# A nanobody against a DUF4833 protein from Sphingobacterium

The target was a DUF4833 domain-containing protein from Sphingobacterium. Its binding site combined a helix, nearby strands and several loops, and the binder was a 114-residue nanobody.

Target sequence: MNKFILTLLIFVTTYYAQAQEGYPSPTDKENLLFYIQHNRGKNTFIYDLNKNGQNKLDEDDPVRVYRQLFDKSGELKPLTGIQKNFAYGIETRAIDDRTYELTIVSLPSQKFYLYLPPKGKPYVVTTVNGLKFKVNRIFIRQRDGTSGLTTKVDYILFYGTSKNKEVVEKLLID

Starting nanobody sequence: QVQLVESGGGLVQAGGSLRLSCAASGSVFSKYISGWYRQAPGKQRELVAAITRRGIINYADSVKGRFTLSRDNAKNTVYLQMNSLKPEDTAVYYCNVKDLPDYWGQGTQVTVSS

Predicted complex (target, then binder):
Amino acid sequence: MNKFILTLLIFVTTYYAQAQEGYPSPTDKENLLFYIQHNRGKNTFIYDLNKNGQNKLDEDDPVRVYRQLFDKSGELKPLTGIQKNFAYGIETRAIDDRTYELTIVSLPSQKFYLYLPPKGKPYVVTTVNGLKFKVNRIFIRQRDGTSGLTTKVDYILFYGTSKNKEVVEKLLID
Amino acid sequence: QVQLVESGGGLVQAGGSLRLSCAASGSVFSKYISGWYRQAPGKQRELVAAITRRGIINYADSVKGRFTLSRDNAKNTVYLQMNSLKPEDTAVYYCNVKDLPDYWGQGTQVTVSS
Repeated sequence: MNKFILTLLIFVTTYYAQAQEGYPSPTDKENLLFYIQHNRGKNTFIYDLNKNGQNKLDEDDPVRVYRQLFDKSGELKPLTGIQKNFAYGIETRAIDDRTYELTIVSLPSQKFYLYLPPKGKPYVVTTVNGLKFKVNRIFIRQRDGTSGLTTKVDYILFYGTSKNKEVVEKLLID
Repeated sequence: QVQLVESGGGLVQAGGSLRLSCAASGSVFSKYISGWYRQAPGKQRELVAAITRRGIINYADSVKGRFTLSRDNAKNTVYLQMNSLKPEDTAVYYCNVKDLPDYWGQGTQVTVSS
């Protein structure tokens, strides 16, 4: 009885976790910092380094944001005006020549920090639930039946690494 | 914690005007996306108008040209001027400040009689 019930719960939990993880990962982006996905959206919102034709960072606008539609063969599209100004746009503040504070316009209290180390790949750090880590994916669980600027969010999952270990931090929203 | 208090709702005849106010307990309107939502009985809450910290404004199509959103950062207040009101504007109007989670006011009733 108890072993059968425990086995069933393990399978159900694994099934739900796999369904959330069934979203495609962007794999062909040299300058990728992190990306945002939703349970109901077709867009993957890509945040990568904004480098010019001489492979130099744009210090006034160091992060480029756009969307990829994997259900349309990975087509790339710019943000719409609404997406940029009210949702996924980013504001940056230089802290020093290797560090920027990043703010997603719809999440002003969640701070992100871009680090440009002298050696190695650039990365973005955030703090969730008291844990500071390198973030690479954000998954937003939107409540069914809501859309656009009226979207209600149930929770957010922040994926990344801390001390070379994978972490997933959950932020419950209302 | 941010507190938001709406005022200015009431009963008005079709074609009339109302001005809603939302006062904040702190200096939020210069730092956050804010605005107004409304909810009629049996319907989803919907955006009416929103303003970014830099002053970019988005209006719902149903209110464009009739409603004007404005902000007074010195008074920590946002306003919704509602002109040419229609019975379909009848709803509870909520002040909103966008963050994680959002901040909401208690709501103010607007009733437009035909």

All structures and changes in binding described here were computed, not measured. Numbering runs sequentially along each chain and follows no antibody scheme.

In the starting model, the binder's Ile33 and CDR2 loop gathered around Phe86 on the target helix, while its Arg53 and Arg54 formed salt bridges with target Glu91. CDR3 lay against the target loop from Leu107 to Ser109, and the framework met target Leu149. Each variant was compared with the parent sequence, meaning the best design up to that point.

## The CDR1 loop and its neighbours

The first variant carried histidine in place of Ile33, methionine in place of Ala50 and histidine in place of Arg53, and was expected to be a far weaker binder. In the parent, Ile33 rested against target Phe86 and Val105, Ala50 touched Phe86, and Arg53 paired with Glu91. The variant could not be placed reliably on the target. Crowding around Phe86 and loss of positive charge were both plausible causes.

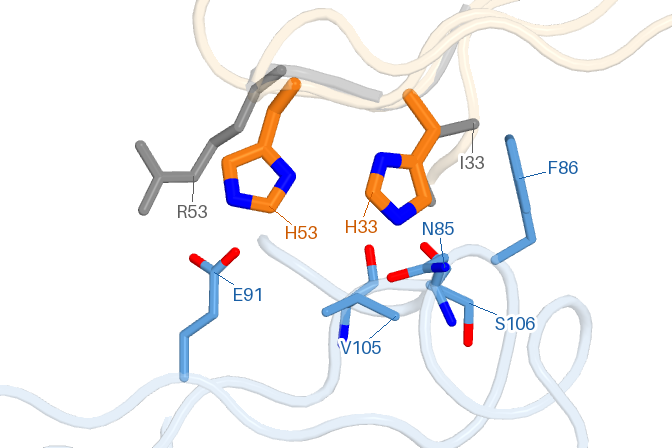
Histidines in place of binder Ile33 and Arg53 are laid onto the parent's pose near target Phe86, Glu91 and Val105, with old side chains gray, new ones orange and target residues blue. Dashes in these pictures mark polar contacts in a single prediction; the text counts only contacts that most of the models share.

Leucine in place of Phe29, in CDR1, was predicted to stabilize the complex. Neither side chain made lasting contact with the target, so the contacts did not explain the gain. This variant became the parent sequence.

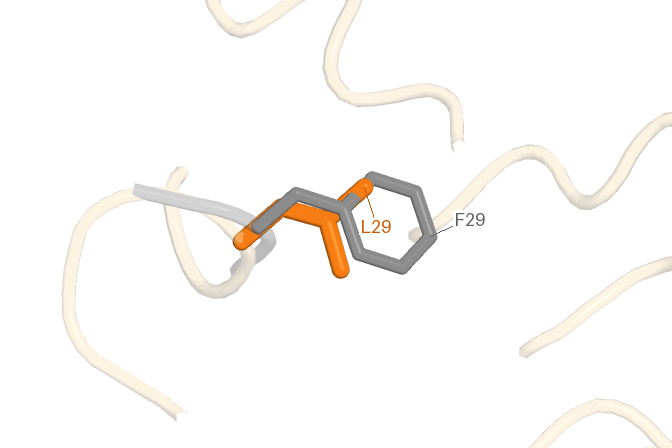
Leucine in place of binder Phe29 is shown with no target residue close enough to draw.

Phenylalanine in place of Tyr32 left predicted binding about the same. Both rings lay against target Pro108, but only tyrosine could hydrogen-bond to target Ser109, which suggested that this bond contributed little. Tyr32 was retained.

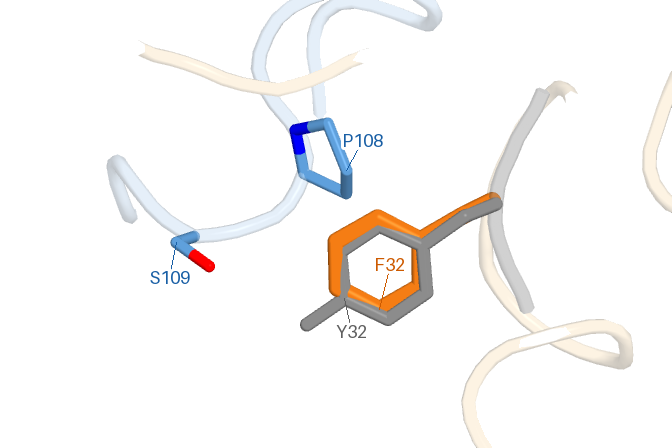
Phenylalanine in place of binder Tyr32 is shown with target Pro108 and Ser109.

Together, tyrosine in place of Lys31, methionine in place of Ile33 and methionine in place of Pro101 were predicted to destabilize the complex severely. Lys31 had only grazed target Pro108, as Pro101 in CDR3 had grazed target Ile173. Ile33, seated against target Phe86 and Val105, seemed the likeliest loss, but the variant gave no dependable structure and was set aside.

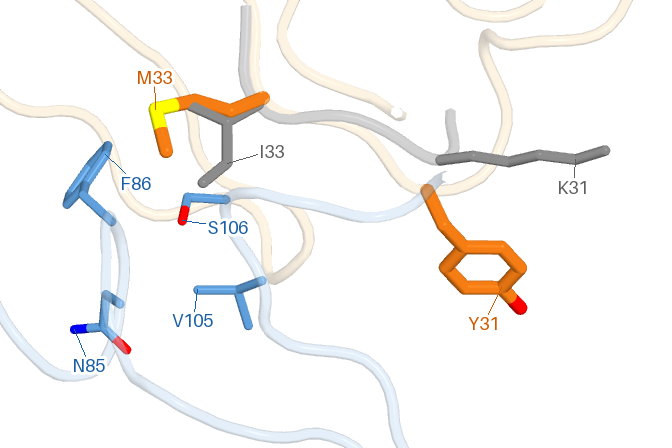
Methionine in place of binder Ile33 and tyrosine in place of Lys31 are overlaid on the parent's pose near target Phe86 and Val105.

## CDR3 and the target loop around Ser109

With asparagine in place of both Ile57 and Lys98, and valine in place of Asp99, the nanobody was expected to be a much weaker binder. Ile57 in CDR2 had only brushed target Phe86, but Lys98 had leaned on target Ser106, and Asp99 had hydrogen-bonded to the backbone and side chain of target Ser109. A valine side chain cannot form such bonds. That offered a possible explanation, although the variant's binding position was uncertain.

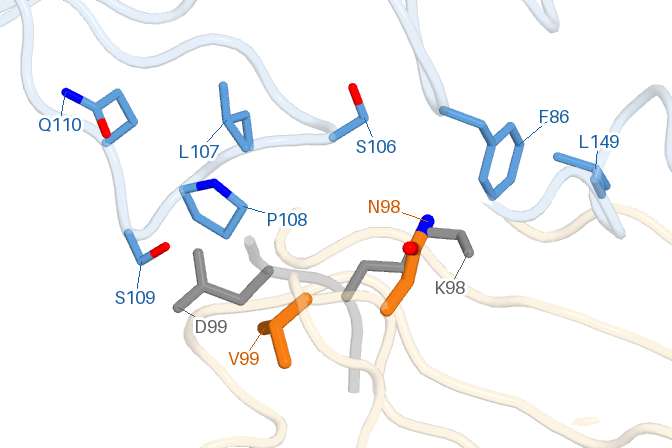
Valine in place of binder Asp99 and asparagine in place of Lys98 appear with target Ser106, Pro108 and Ser109.

Methionine in place of Tyr32, glycine in place of Arg53 and glutamate in place of Asp99 were predicted to destabilize the complex. Met32 still touched target Pro108 but made no bond to target Ser109, whereas Glu99 preserved the aspartate's contacts. Glycine gave up the salt bridge to target Glu91. This was the most visible loss, but its effect could not be separated from the others.

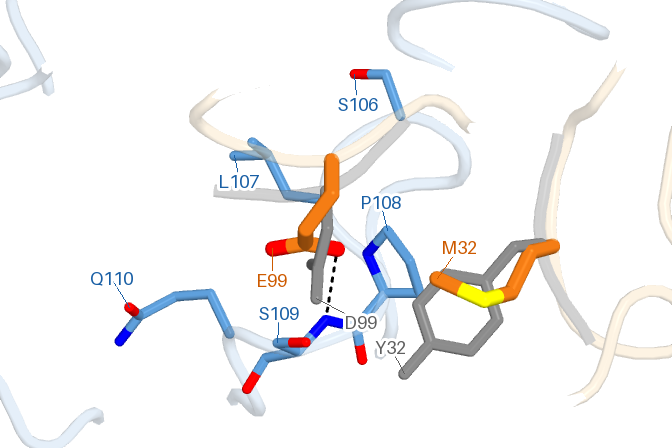
Glutamate in place of binder Asp99 and methionine in place of Tyr32 appear beside target Ser106 through Gln110.

A variant with glutamine in place of Ala50, arginine in place of Lys98 and valine in place of Leu100 was expected to be a far weaker binder. Ala50 had touched target Phe86, Lys98 had met target Ser106, and Leu100 had reached a hydrophobic target patch of Leu107, Ile156, Leu171 and Ile173. No trustworthy arrangement emerged. Like methionine earlier, glutamine may have been too large for position 50.

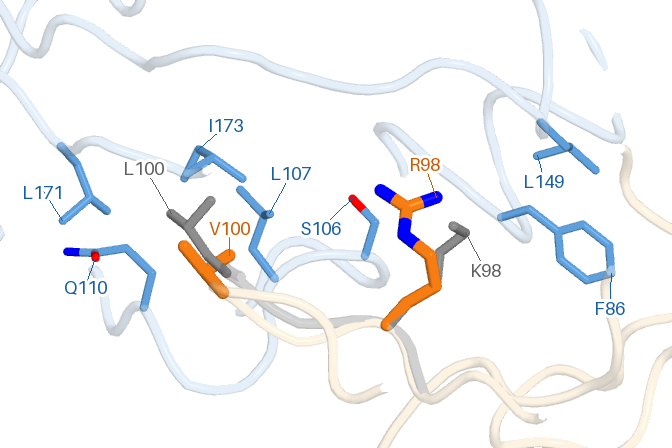
Valine in place of binder Leu100 and arginine in place of Lys98 are superimposed on the parent's pose near target Ser106, Leu107 and Ile173.

Phenylalanine in place of Ile57, arginine in place of Lys98 and glutamate in place of Asp99 were predicted to destabilize the complex greatly. The CDR3 substitutions conserved charge but brought larger side chains to the positions facing target Ser106 and Ser109, while position 57 gained bulk near target Phe86. Shape may therefore have mattered, although the new contacts could not be established. None of these combinations was carried forward.

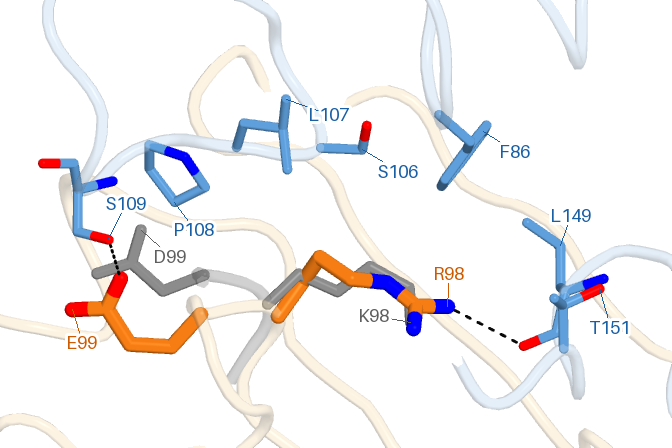
Glutamate in place of binder Asp99 and arginine in place of Lys98 are drawn with target Ser106 through Ser109.

## The surface from target Phe86 to Ile173

Isoleucine in place of Val28, tyrosine in place of Asn58 and alanine in place of Leu100 gave a variant expected to be a stronger binder. Position 28 in CDR1 still had no lasting target contact. Tyr58 in CDR2 kept the contacts with target Ile82 and Phe86 and also reached Leu149, whereas the small Ala100 only skimmed the patch that leucine had occupied.

Elsewhere, binder Pro101 settled against target Ile173, and binder Arg45 approached the similarly charged target Lys152. Binder Tyr32 lost its bond to target Ser109, and binder Tyr37 its contact with target Thr150. An aromatic ring among hydrophobic neighbours may have helped, but no substitution could be credited alone. All three entered the parent sequence.

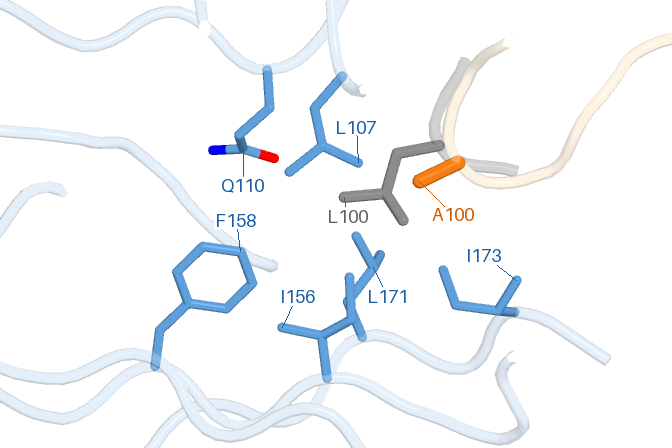
Alanine in place of binder Leu100 is shown with target Leu107, Ile156, Leu171 and Ile173.

Arginine in place of Tyr32 made little difference to predicted binding. It lay against target Pro108 and restored a hydrogen bond to target Ser109, while binder Lys98 lost contact with target Ser106. Bonding to Ser109 from this position again brought no evident advantage, and tyrosine stayed.

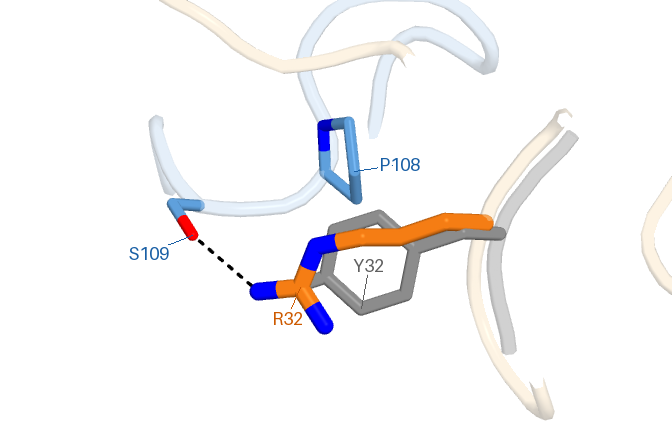
Arginine in place of binder Tyr32 appears beside target Pro108 and Ser109.

On its own, glutamate in place of Asp99 was predicted to destabilize the complex sharply. Contact with target Pro108 and hydrogen bonding to target Ser109 persisted, so the contacts did not account for the result. Perhaps the extra methylene group could be accommodated only by straining CDR3. The parent kept aspartate.

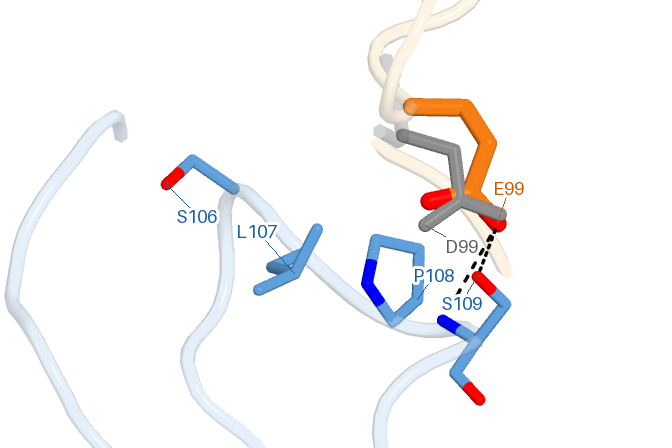
Glutamate in place of binder Asp99 is shown with target Ser106 through Ser109.

The variant with lysine in place of Ile33, threonine in place of Ile56 and isoleucine in place of Asp99 was expected to be a much weaker binder. It put a charge where Ile33 had met target Phe86 and Val105, shortened the side chain facing target Asn85, and removed the carboxylate beside target Ser109. Any of these could have contributed, and the complex could not be modelled with confidence. The variant was dropped.

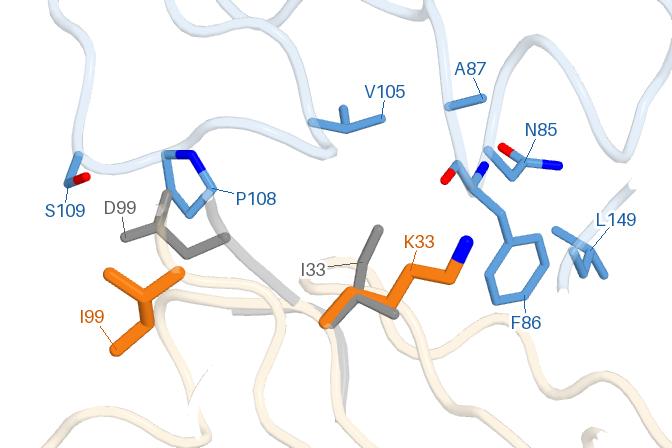
Lysine in place of binder Ile33 and isoleucine in place of Asp99 are laid onto the parent's pose near target Phe86, Val105 and Ser109.

Arginine in place of Pro101 was predicted to destabilize the complex. It maintained contact with target Ile173 and added a salt bridge to target Asp174, and binder Arg45 no longer sat close to target Lys152. These apparently favourable changes did not explain the outcome. Proline, which was retained, may have helped hold CDR3 in shape.

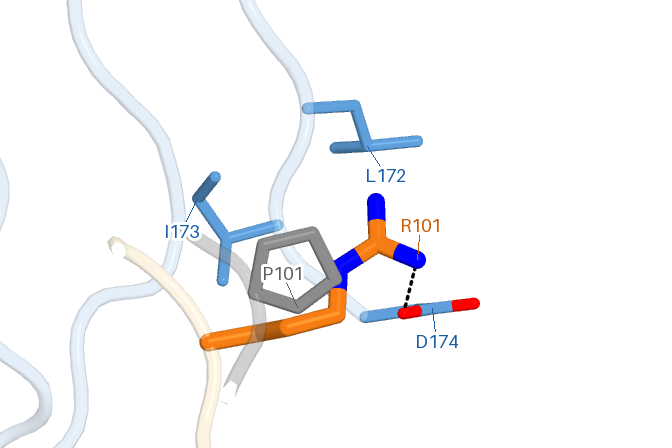
Arginine in place of binder Pro101 appears with target Leu172, Ile173 and Asp174.

Valine in place of both Tyr58 and Lys98, with glutamate in place of Asp99, was expected to make a far weaker binder. Val58 fell short of target Leu149, Val98 still touched target Ser106, and Glu99 bonded to the side chain of target Ser109 but not its backbone. Added packing by binder Tyr37 against target Leu149 and Thr150, and by binder Ala100 against target Ile173, evidently did not compensate. Glu99 alone might have explained the decline, and the parent was unchanged.

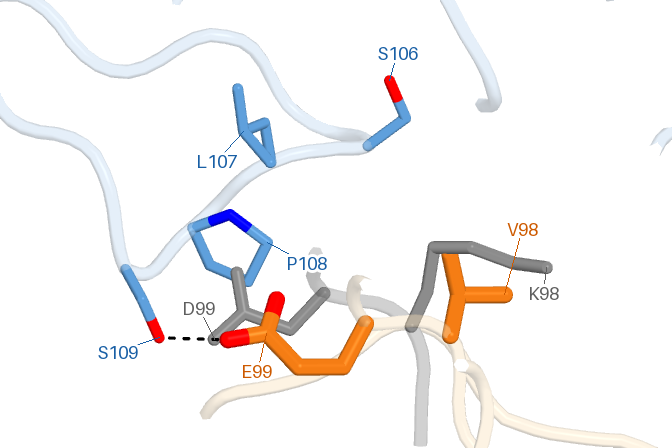
Glutamate in place of binder Asp99 and valine in place of Lys98 are drawn beside target Ser106 through Ser109.

## CDR2 and the target helix

Tyrosine in place of Thr52 was predicted to destabilize the complex severely. Threonine had rested against target Asn85 and Phe86. Tyrosine kept Phe86 but left Asn85, reaching target Val105 and hydrogen-bonding to Glu91. Meanwhile, binder Tyr58 and Asp99 lost their packing against target Leu149 and Ser109, respectively, suggesting that the bulky ring disturbed the wider fit. It was not kept.

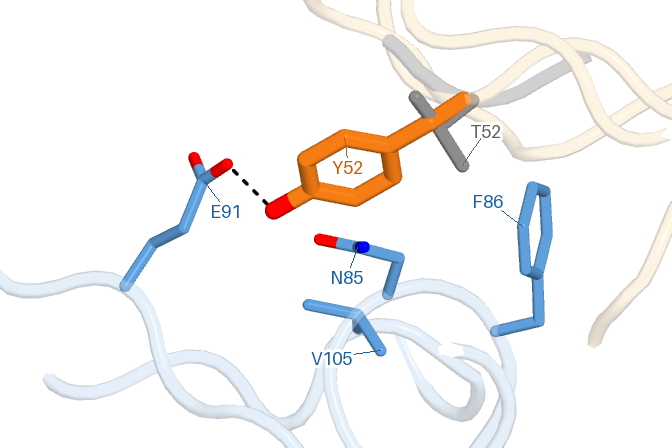
Tyrosine in place of binder Thr52 is shown with target Asn85, Phe86, Glu91 and Val105.

With serine in place of Thr52, the nanobody was expected to be a stronger binder. Serine preserved the contacts with target Asn85 and Phe86, while binder Ile33 gained contact with target Ser106 and binder Arg53 with target Val105. Removing a methyl group may have let the surfaces settle closer, consistent with the tyrosine result. Ser52 joined the parent sequence.

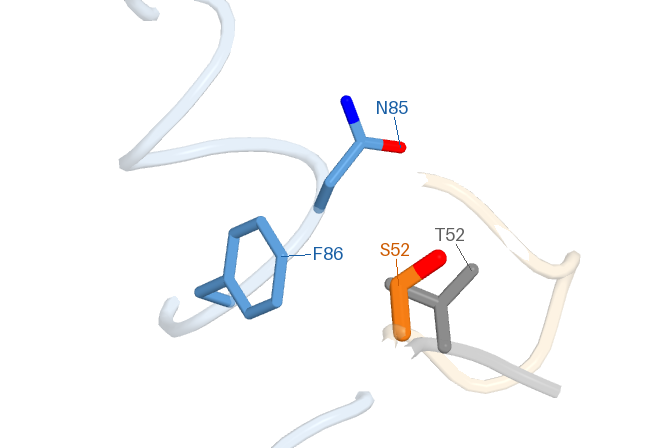
Serine in place of binder Thr52 appears beside target Asn85 and Phe86.

Valine in place of both Ile51 and Ile56, with glutamine in place of Tyr58, left the predicted stability of the complex essentially unchanged. Val51 still grazed target Phe86, and Val56 still met target Asn85. Gln58 retained target Ile82 and Phe86 but lost Leu149, so that contact appeared dispensable in this combination. The parent sequence stood.

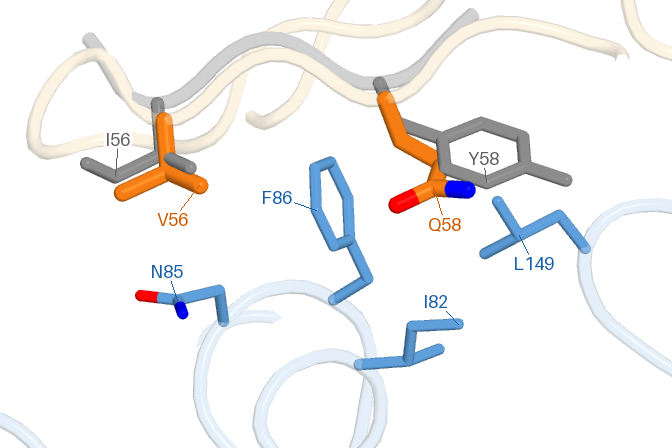
Glutamine in place of binder Tyr58 and valine in place of Ile56 are shown with target Ile82, Asn85, Phe86 and Leu149.

## The interface as a whole

The best design differed from the start by carrying Ile28, Leu29, Ser52, Tyr58 and Ala100. It was expected to be a much stronger binder than the starting nanobody, and its interface was modelled with confidence.

Final nanobody sequence: QVQLVESGGGLVQAGGSLRLSCAASGSILSKYISGWYRQAPGKQRELVAAISRRGIIYYADSVKGRFTLSRDNAKNTVYLQMNSLKPEDTAVYYCNVKDAPDYWGQGTQVTVSS

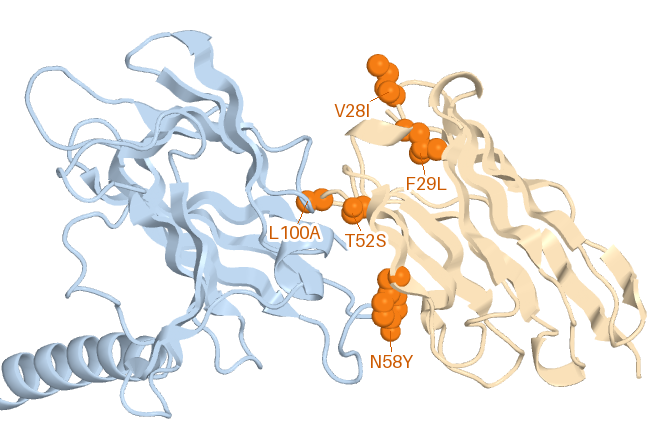
The whole final complex is shown with the target pale blue, the binder pale orange and side chains that differ from the start as orange spheres.

The predictions favoured a close fit around target Phe86, with hydrophobic Ile33 and small Ala50 and Ser52 on the binder, although only position 52 was varied alone. Tyrosine at binder position 58 covered target Ile82, Phe86 and Leu149, and glutamine was tolerated there in one combination. Binder Arg53 and Arg54 complemented target Glu91, while framework Tyr37 and Leu47 held target Leu149. In CDR3, the predictions favoured aspartate at 99 facing target Ser109 and proline at 101 beside target Ile173, with no evident need for a large side chain at 100. Binder position 32 accepted tyrosine, phenylalanine or arginine, and leucine was preferred to phenylalanine at 29 despite making no lasting contact.

The clearest things to avoid in the binder were a bulky ring at 52, glutamate at 99 and arginine at 101. Every combination that replaced Ile33, Ala50 or Lys98 was also predicted to bind far more weakly. Overall, the models appeared to favour side chains of fitting size and shape over those that merely added a hydrogen bond or salt bridge.